Biochemist: The target is a bacterial DUF6957 family protein, or possibly one domain of it: MSTPTEALNGLDLCVQEAADLVEREYGPGQRWCLVKHWTMLTVAGVGQPLLYAETVIHDSAGRFAQGEWVRTSPAVEPPANGLFRTRNTLYILNGPGAAASTTPQVVLSLH

The starting binder is an antibody Fv with a heavy and a light chain: VH: EVQLVESGGGLVQPGGSLRLSCAASGFTFGDYYMHWVRQAPGKGLEWVARIDPKRGDTRYADSVKGRFTISADTSKNTAYLQMNSLRAEDTAVYYCARADIRLASNGVPLDYWGQGTLVTVSS VL: DIQMTQSPSSLSASVGDRVTITCRASQDILSDWGEALAWYQQKPGKAPKLLIYWASTLQSGVPSRFSGSGSGTDFTLTISSLQPEDFATYYCQQLLIFPYTFGQGTKVEIK

Predicted complex (target, then binder):
Amino acid sequence: MSTPTEALNGLDLCVQEAADLVEREYGPGQRWCLVKHWTMLTVAGVGQPLLYAETVIHDSAGRFAQGEWVRTSPAVEPPANGLFRTRNTLYILNGPGAAASTTPQVVLSLH
Amino acid sequence: EVQLVESGGGLVQPGGSLRLSCAASGFTFGDYYMHWVRQAPGKGLEWVARIDPKRGDTRYADSVKGRFTISADTSKNTAYLQMNSLRAEDTAVYYCARADIRLASNGVPLDYWGQGTLVTVSS
Amino acid sequence: DIQMTQSPSSLSASVGDRVTITCRASQDILSDWGEALAWYQQKPGKAPKLLIYWASTLQSGVPSRFSGSGSGTDFTLTISSLQPEDFATYYCQQLLIFPYTFGQGTKVEIK
Repeated sequence: MSTPTEALNGLDLCVQEAADLVEREYGPGQRWCLVKHWTMLTVAGVGQPLLYAETVIHDSAGRFAQGEWVRTSPAVEPPANGLFRTRNTLYILNGPGAAASTTPQVVLSLH
Repeated sequence: EVQLVESGGGLVQPGGSLRLSCAASGFTFGDYYMHWVRQAPGKGLEWVARIDPKRGDTRYADSVKGRFTISADTSKNTAYLQMNSLRAEDTAVYYCARADIRLASNGVPLDYWGQGTLVTVSS
Repeated sequence: DIQMTQSPSSLSASVGDRVTITCRASQDILSDWGEALAWYQQKPGKAPKLLIYWASTLQSGVPSRFSGSGSGTDFTLTISSLQPEDFATYYCQQLLIFPYTFGQGTKVEIK
């Protein structure tokens, strides 16, 4: 890997704080997922990053159990302020994470 | 050349136990979720369980929670379904199937199925 | 749980006919990569075979007369020109929220 990984910091929310933030800022119908140990991945030919998270803390829709992992579609807007939005989910990025540029092959191998 | 071969089915009395196996070959086992899906005679398909063999995460249908345990042994490329406290309504052909994790972390279809193994629960 | 309702339960059609089968989810099944819906074909005494995933993506090796469409809660499998080998039962499955429920099936009989 020739591209350096950039260390980043996310938010520091418990599940209830995340739920309160989402309800306040986006409304009670917004699907959201609180994650930790996350990396935003820029892939050549893809205009927005993808998200990889080793650990789901909580998924509002019950799609993932606590401790499962996720790899998303590209963000629908530039990620900011510890938030990563896909076409169906607001991901809330907790704790330390990273940003890196990578290849499609590496993305497919992330698990 | 992909193969999924179920075994371990048979006749068992209510309250009994069986262990099903799903032997996989022709693909990288750890790159796939493994599922069990059952079909009662003359009926439709019912999803039973899923495991991520590499991470160990498991999920179950409510009808089998507490009675069935899905597991996997990556060194043997084999998934298992331990079925305890069997009931007549568990009578079905049990299929194993795989879902390609490289495609996505969720929403991944069952792209290959074994031929199934019959479990009959009867007095 | 998400209920999946197929219609019709059975149908008879002639070789060459256009056949449509519908599937309705009790709630929206959009995932990051598309609608979390798959279609399977099952012939008597055989295991199911994947036809379509993410509502409209044709599985490799599946004839192009099969197509899928729909979004949200309403989905359709279409066989554009029915062939004798298409005599089978067809199932939809949602793959968004556990348990990953199937529709009750649609039996297609050739006149």

Where does it sit?

Structural biologist: The heavy chain covers a target loop around Phe64, Glu68, Trp69 and Arg71, plus the terminal His111. The light chain meets the target's Arg31, Arg63, Ser73 and Thr86 to Asn88. Every structure and binding outcome here is computed, and none is measured. Numbering is sequential along each chain. I label binder residues heavy or light, so unlabelled ones are the target's.

Biochemist: How does light Gly34→Asn + light Ile97→Glu stack up against the start?

Structural biologist: Far behind in predicted binding. Originally, light Gly34 grazes Arg87, and light Ile97 skims Ala61 to Arg63. The variant has no reliable pose, so contacts cannot explain the drop. The start remains the running best.

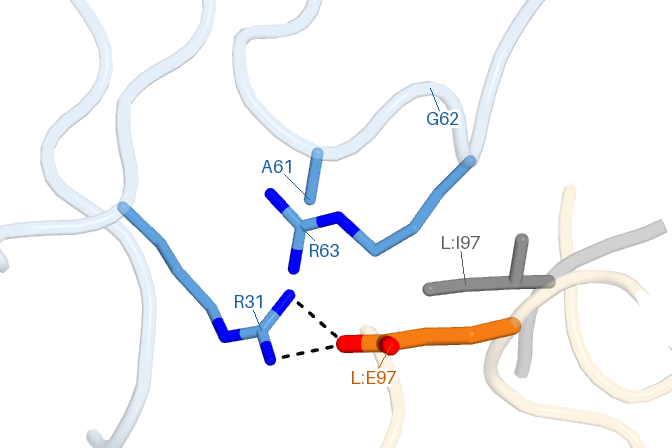
Light Ile97→Glu beside Arg31, Ala61, Gly62 and Arg63, with the old side chain gray, the new one orange and target residues blue. These views use one predicted model apiece and draw its polar contacts as dashes; a bond that most other predictions lack is treated as absent in the text.

Biochemist: Rank heavy Ser105→Asp + light Leu30→Arg against the running best: which binds more strongly?

Structural biologist: The variant is predicted to, and becomes the running best. Heavy Asp105 keeps serine's packing from Trp69 to Arg71 and its hydrogen bond to the Arg71 backbone, and also reaches Phe64. Light Arg30 adds a hydrogen bond to Asn88 that leucine's side chain cannot make, though it sits near the similarly charged Arg31. Either swap could be responsible.

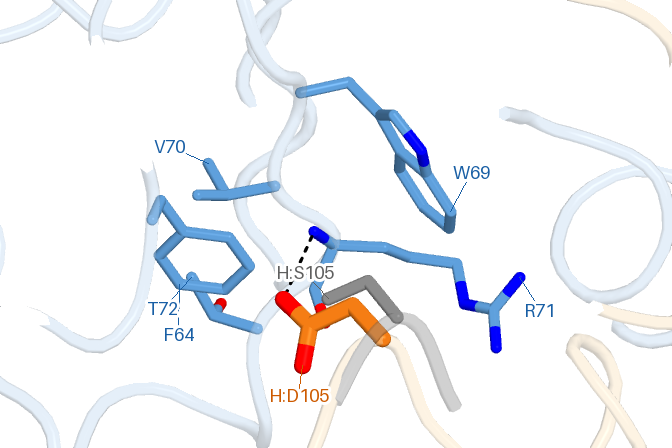
Heavy Ser105→Asp beside the target's Phe64, Trp69, Val70 and Arg71.

Biochemist: Does heavy Ala104→Ser + heavy Asp105→Ser improve complementarity?

Structural biologist: No, modelled binding is about the same, so the running best stays. Heavy position 104 only brushes Arg71 either way. Heavy Ser105 gives up Phe64 but keeps the bond to the Arg71 backbone, suggesting that either small polar residue serves here.

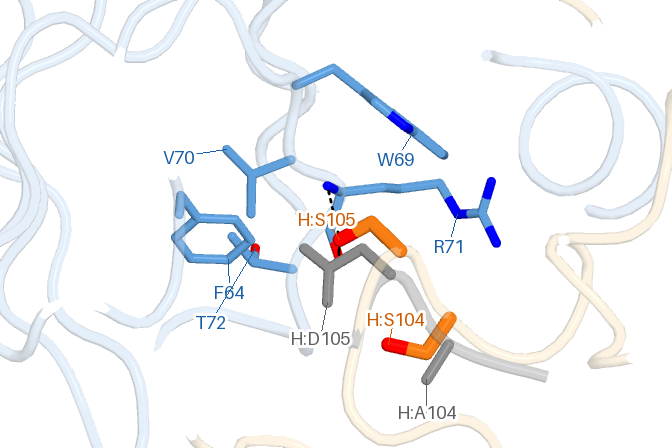
Heavy Ala104→Ser + heavy Asp105→Ser near the target's Phe64, Trp69 and Arg71.

Biochemist: Is heavy Asn106→Tyr + light Asp32→Leu + light Leu96→Met neutral?

Structural biologist: No, it is predicted to be very detrimental and is dropped. Beforehand, heavy Asn106 rests against Phe64, light Leu96 against Arg63, and light Asp32 hydrogen-bonds to Ser73, Thr86 and Asn88. Leucine may suit that polar patch poorly, but no dependable pose emerges to check this.

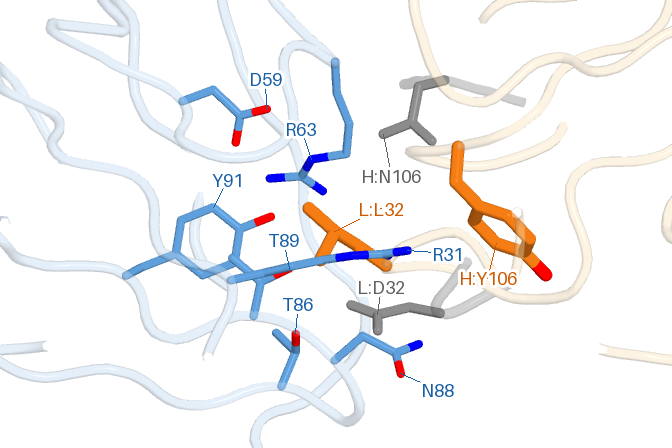
Light Asp32→Leu + heavy Asn106→Tyr, laid onto the earlier pose, with the target's Arg63, Thr86, Asn88 and Tyr91.

Biochemist: Can you tell me whether heavy Arg55→Lys + heavy Asp105→Ser + light Leu96→Asp improves or worsens binding?

Structural biologist: It improves predicted binding, and all three swaps carry forward. Light Asp96 trades leucine's packing against Arg63 for a salt bridge with Arg31, a plausible match for this basic patch. Heavy Lys55 still lies against Trp69 and His111, but bonds to the backbone of His111 instead of Glu54 and Gly67. Heavy Ser105 again lets go of Phe64, and heavy Arg50 loses its salt bridge to Glu68. No swap can take sole credit.

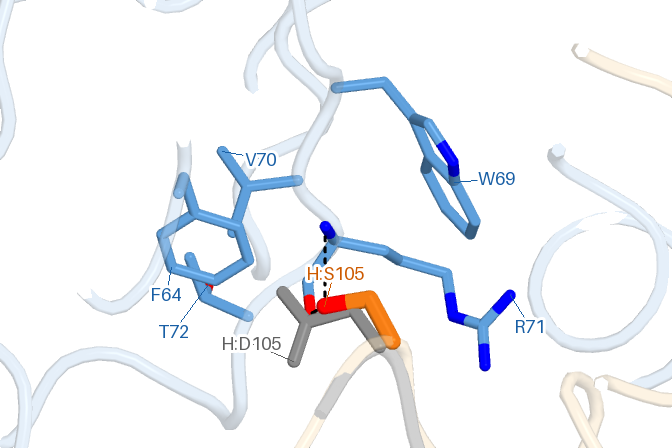
Heavy Asp105→Ser beside the target's Phe64, Trp69, Val70 and Arg71.

Biochemist: How does heavy Arg102→Tyr + heavy Ala104→Ile + light Gly34→Leu stack up?

Structural biologist: Far behind in the prediction, so the running best holds. Heavy Arg102 normally leans on Leu108 and bonds through its backbone to Arg71, while heavy Ala104 and light Gly34 hardly reach the target. Extra bulk at those small positions might disturb the loops, though the new pose is too uncertain to tell.

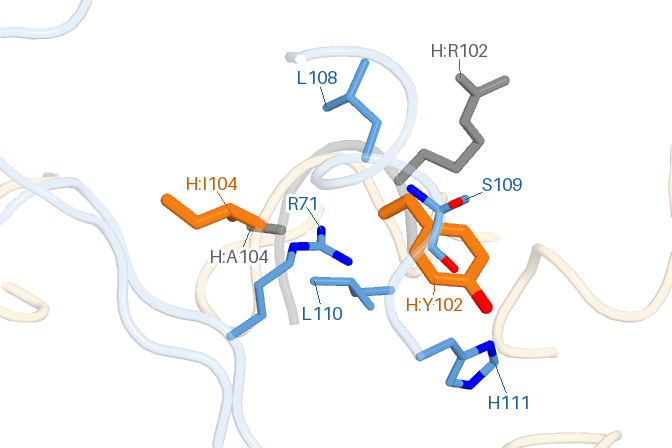
Heavy Arg102→Tyr + heavy Ala104→Ile, laid onto the earlier pose, with the target's Arg71, Leu108 and His111.

Biochemist: Which binds more strongly, heavy Gly30→Glu + light Gly34→Ala or the running best?

Structural biologist: The running best, by a wide computed margin. Heavy Gly30 grazes His111, whereas the glutamate finds no lasting partner. Light Ala34, like glycine, just brushes Arg87. Elsewhere, heavy Asp52 loses its hydrogen bonds to Trp69 and His111. Glycine allows unusual backbone shapes, so either swap may distort a loop.

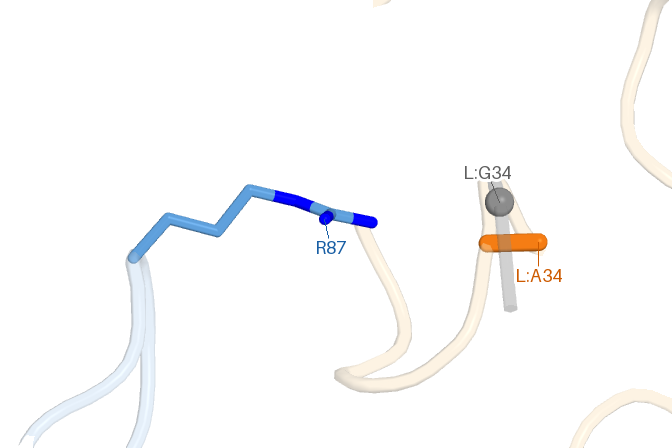
Light Gly34→Ala near the target's Arg87, with the old binder laid onto the new pose.

Biochemist: Does heavy Lys55→Glu + heavy Asp57→Asn + light Asp32→Ser improve the fit?

Structural biologist: No, predicted binding worsens sharply, and the swaps are dropped. In the running best, heavy Lys55 holds His111, heavy Asp57 adjoins Glu68, and light Asp32 bonds to Thr86. Reversing lysine's charge in a loop facing acidic Glu68 could hurt, but there is no trustworthy pose to confirm it.

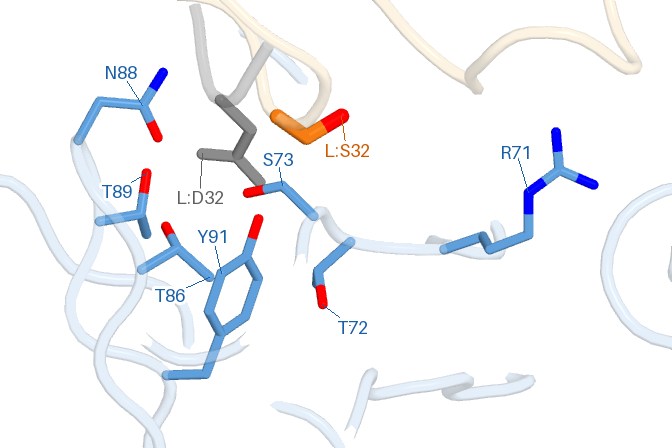
Light Asp32→Ser among the target's Ser73, Thr86, Asn88 and Tyr91.

Biochemist: Is heavy Arg59→His + light Asp32→Thr a neutral change?

Structural biologist: No, it is modelled as far worse and is not kept. Heavy His59 touches Ala65 and Glu68, but replaces arginine's salt bridge to Glu68 with a hydrogen bond and loses the bond to the Arg63 backbone. Light Thr32 keeps Ser73 and loses Thr86. Weaker polar pairing on either side may contribute.

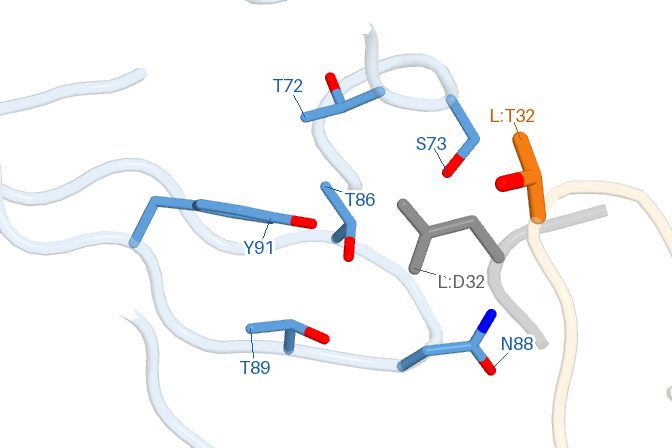
Light Asp32→Thr among the target's Ser73, Thr86, Asn88 and Tyr91.

Biochemist: Does heavy Asp57→Phe + heavy Ile101→Val + light Ser31→Gly improve or worsen binding?

Structural biologist: It improves computed binding and gives a new running best. Heavy Phe57 lies across Gly67 and Glu68, probably relieving the repulsion between aspartate and Glu68, and heavy Arg50 regains its salt bridge there. Heavy Val101 preserves isoleucine's contacts with Trp69, Arg71 and His111. Light Gly31 keeps a backbone bond to Asn88 but loses the one to Arg87, and light Asp32 loses its bond to Thr86. The individual contributions cannot be separated.

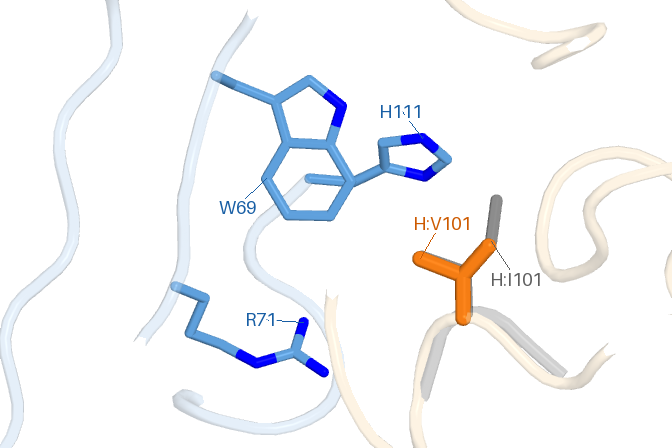
Heavy Ile101→Val beside the target's Trp69, Arg71 and His111.

Biochemist: How does heavy Phe57→Tyr + light Gly34→Leu compare with that running best?

Structural biologist: It falls far behind in predicted binding. Heavy Tyr57 keeps the ring's packing and adds a hydrogen bond to the Gly67 backbone, while light Leu34 still only skims Arg87. However, heavy Asp52 and heavy Lys55 lose their bonds to His111. I suspect the leucine, since every design replacing light Gly34 fares badly, but its own contacts do not explain why.

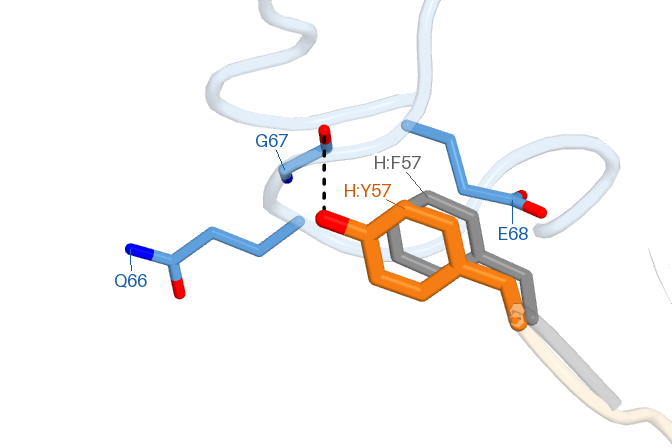
Heavy Phe57→Tyr beside the target's Gln66, Gly67 and Glu68.

Biochemist: Rank light Arg30→His + light Gly31→Gln against the running best.

Structural biologist: The running best is predicted to bind much more strongly. Light His30 stays against Arg31 without arginine's charge conflict and adds Asn88, while light Gln31 keeps the backbone bond to Asn88. Nothing local explains the loss, though heavy Asp52 and heavy Lys55 both give up contacts with His111.

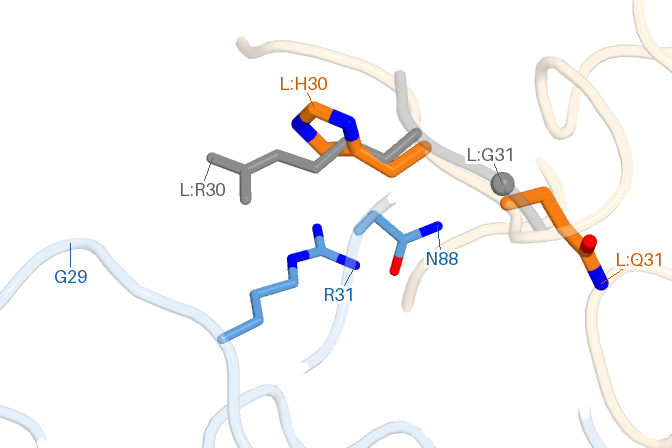
Light Arg30→His + light Gly31→Gln near the target's Gly29, Arg31 and Asn88.

Biochemist: Does heavy Lys55→Ser + light Trp33→Gln improve complementarity?

Structural biologist: No, modelled binding is far worse, so neither is kept. Light Trp33 spreads over Leu50, Ser73 and Pro74, whereas glutamine merely grazes Arg87. Heavy Ser55 loses lysine's hold on His111 and scarcely reaches Trp69. Both replacements seem too small to fill these spaces.

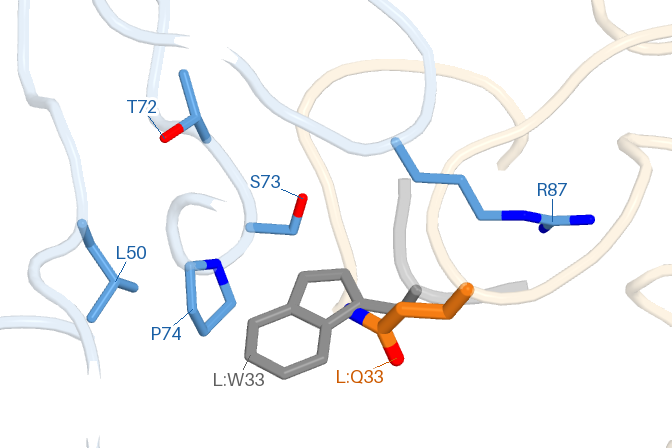
Light Trp33→Gln with the target's Leu50, Ser73, Pro74 and Arg87.

Biochemist: Is heavy Ser105→Asp + light Trp33→Thr neutral for binding?

Structural biologist: No, the predicted loss is large, and the running best stands. Light Thr33 only brushes Ser73 and Arg87, giving up tryptophan's packing. Heavy Asp105 leaves the Trp69 to Arg71 stretch and bonds to Tyr91. Since an earlier design tolerates that aspartate, the missing ring is the likelier cause.

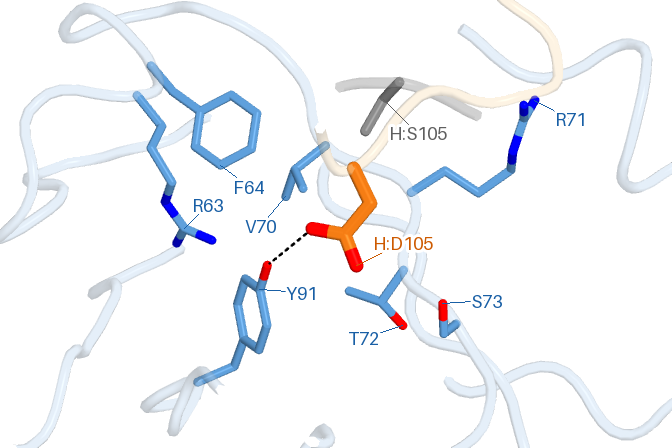
Heavy Ser105→Asp with the target's Phe64, Val70, Arg71 and Tyr91.

Biochemist: Can you tell me whether heavy Gly30→Lys + heavy Arg50→Asn + heavy Arg102→Leu helps or hurts?

Structural biologist: It greatly worsens predicted binding and is dropped. Heavy Lys30 loses the backbone bond that glycine now makes to His111. Heavy Asn50, short and uncharged, cannot keep the salt bridge to Glu68. Heavy Leu102 retains the backbone bond to Arg71 but leaves Leu108. Any of these could matter.

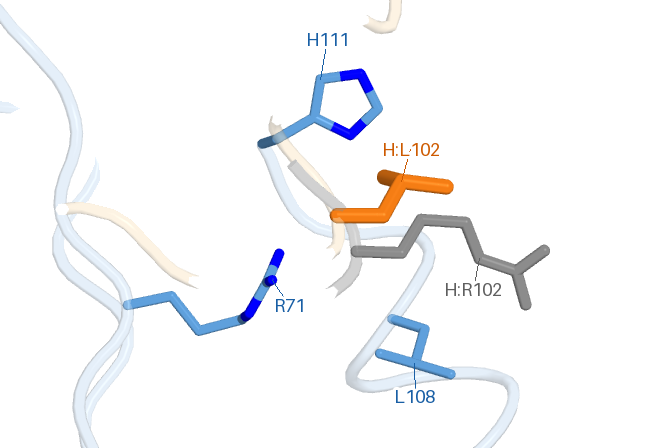
Heavy Arg102→Leu beside the target's Arg71, Leu108 and His111.

Biochemist: How does heavy Arg50→His + heavy Lys54→Ser stack up?

Structural biologist: Behind the running best in computed binding. Heavy His50 loses the Glu68 salt bridge, and heavy Ser54 only skims Trp69 and His111, where lysine rests against His111. Heavy Asp52 also releases His111. Lost reach or lost positive charge may be the reason.

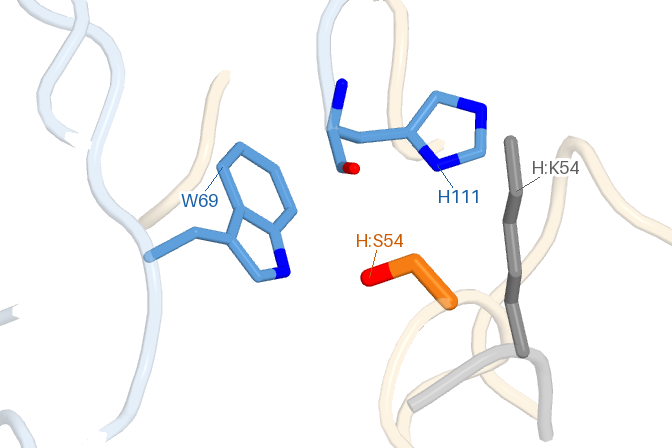
Heavy Lys54→Ser near the target's Trp69 and His111.

Biochemist: Which design is best overall?

Structural biologist: The one carrying heavy Arg55→Lys + heavy Asp57→Phe + heavy Ile101→Val + light Leu30→Arg + light Ser31→Gly + light Leu96→Asp. It is predicted to bind far better than the start, with a confidently modelled interface: VH: EVQLVESGGGLVQPGGSLRLSCAASGFTFGDYYMHWVRQAPGKGLEWVARIDPKKGFTRYADSVKGRFTISADTSKNTAYLQMNSLRAEDTAVYYCARADVRLASNGVPLDYWGQGTLVTVSS VL: DIQMTQSPSSLSASVGDRVTITCRASQDIRGDWGEALAWYQQKPGKAPKLLIYWASTLQSGVPSRFSGSGSGTDFTLTISSLQPEDFATYYCQQLDIFPYTFGQGTKVEIK

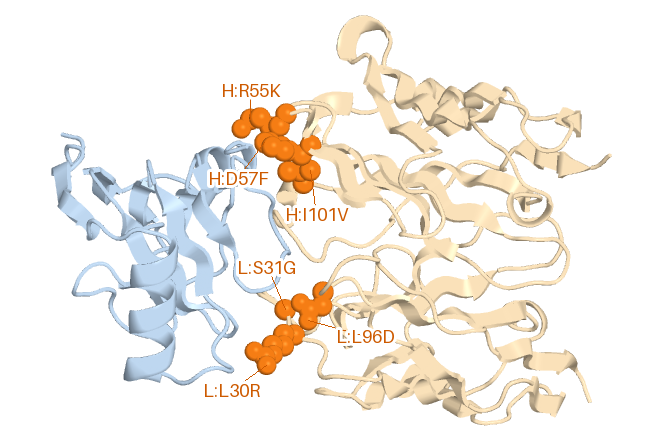
The whole final complex, with the target pale blue, the binder pale orange and side chains that differ from the start as orange spheres.

Biochemist: So what does this target want from a binder?

Structural biologist: The swaps come in groups, so each preference is an inference. Around Glu68, the predictions favor a positive partner, heavy Arg50, and an uncharged ring over an acid at heavy 57. Around Trp69 and His111, they favor hydrogen bonding from heavy Asp52 and long, basic side chains at heavy 54 and 55. Along Trp69 to Arg71, they favor a branched hydrophobic residue at heavy 101 and a small polar one at heavy 105, with heavy Arg102 reaching Leu108.

Across the rest of the site, they favor an acid at light 96 facing Arg31, light Asp32 beside Ser73, and the broad ring of light Trp33 over Leu50 and Pro74. They argue against shrinking that ring, replacing light Asp32, or shedding several His111 contacts together. They also disfavor adding a side chain at light Gly34, even though it hardly meets the target.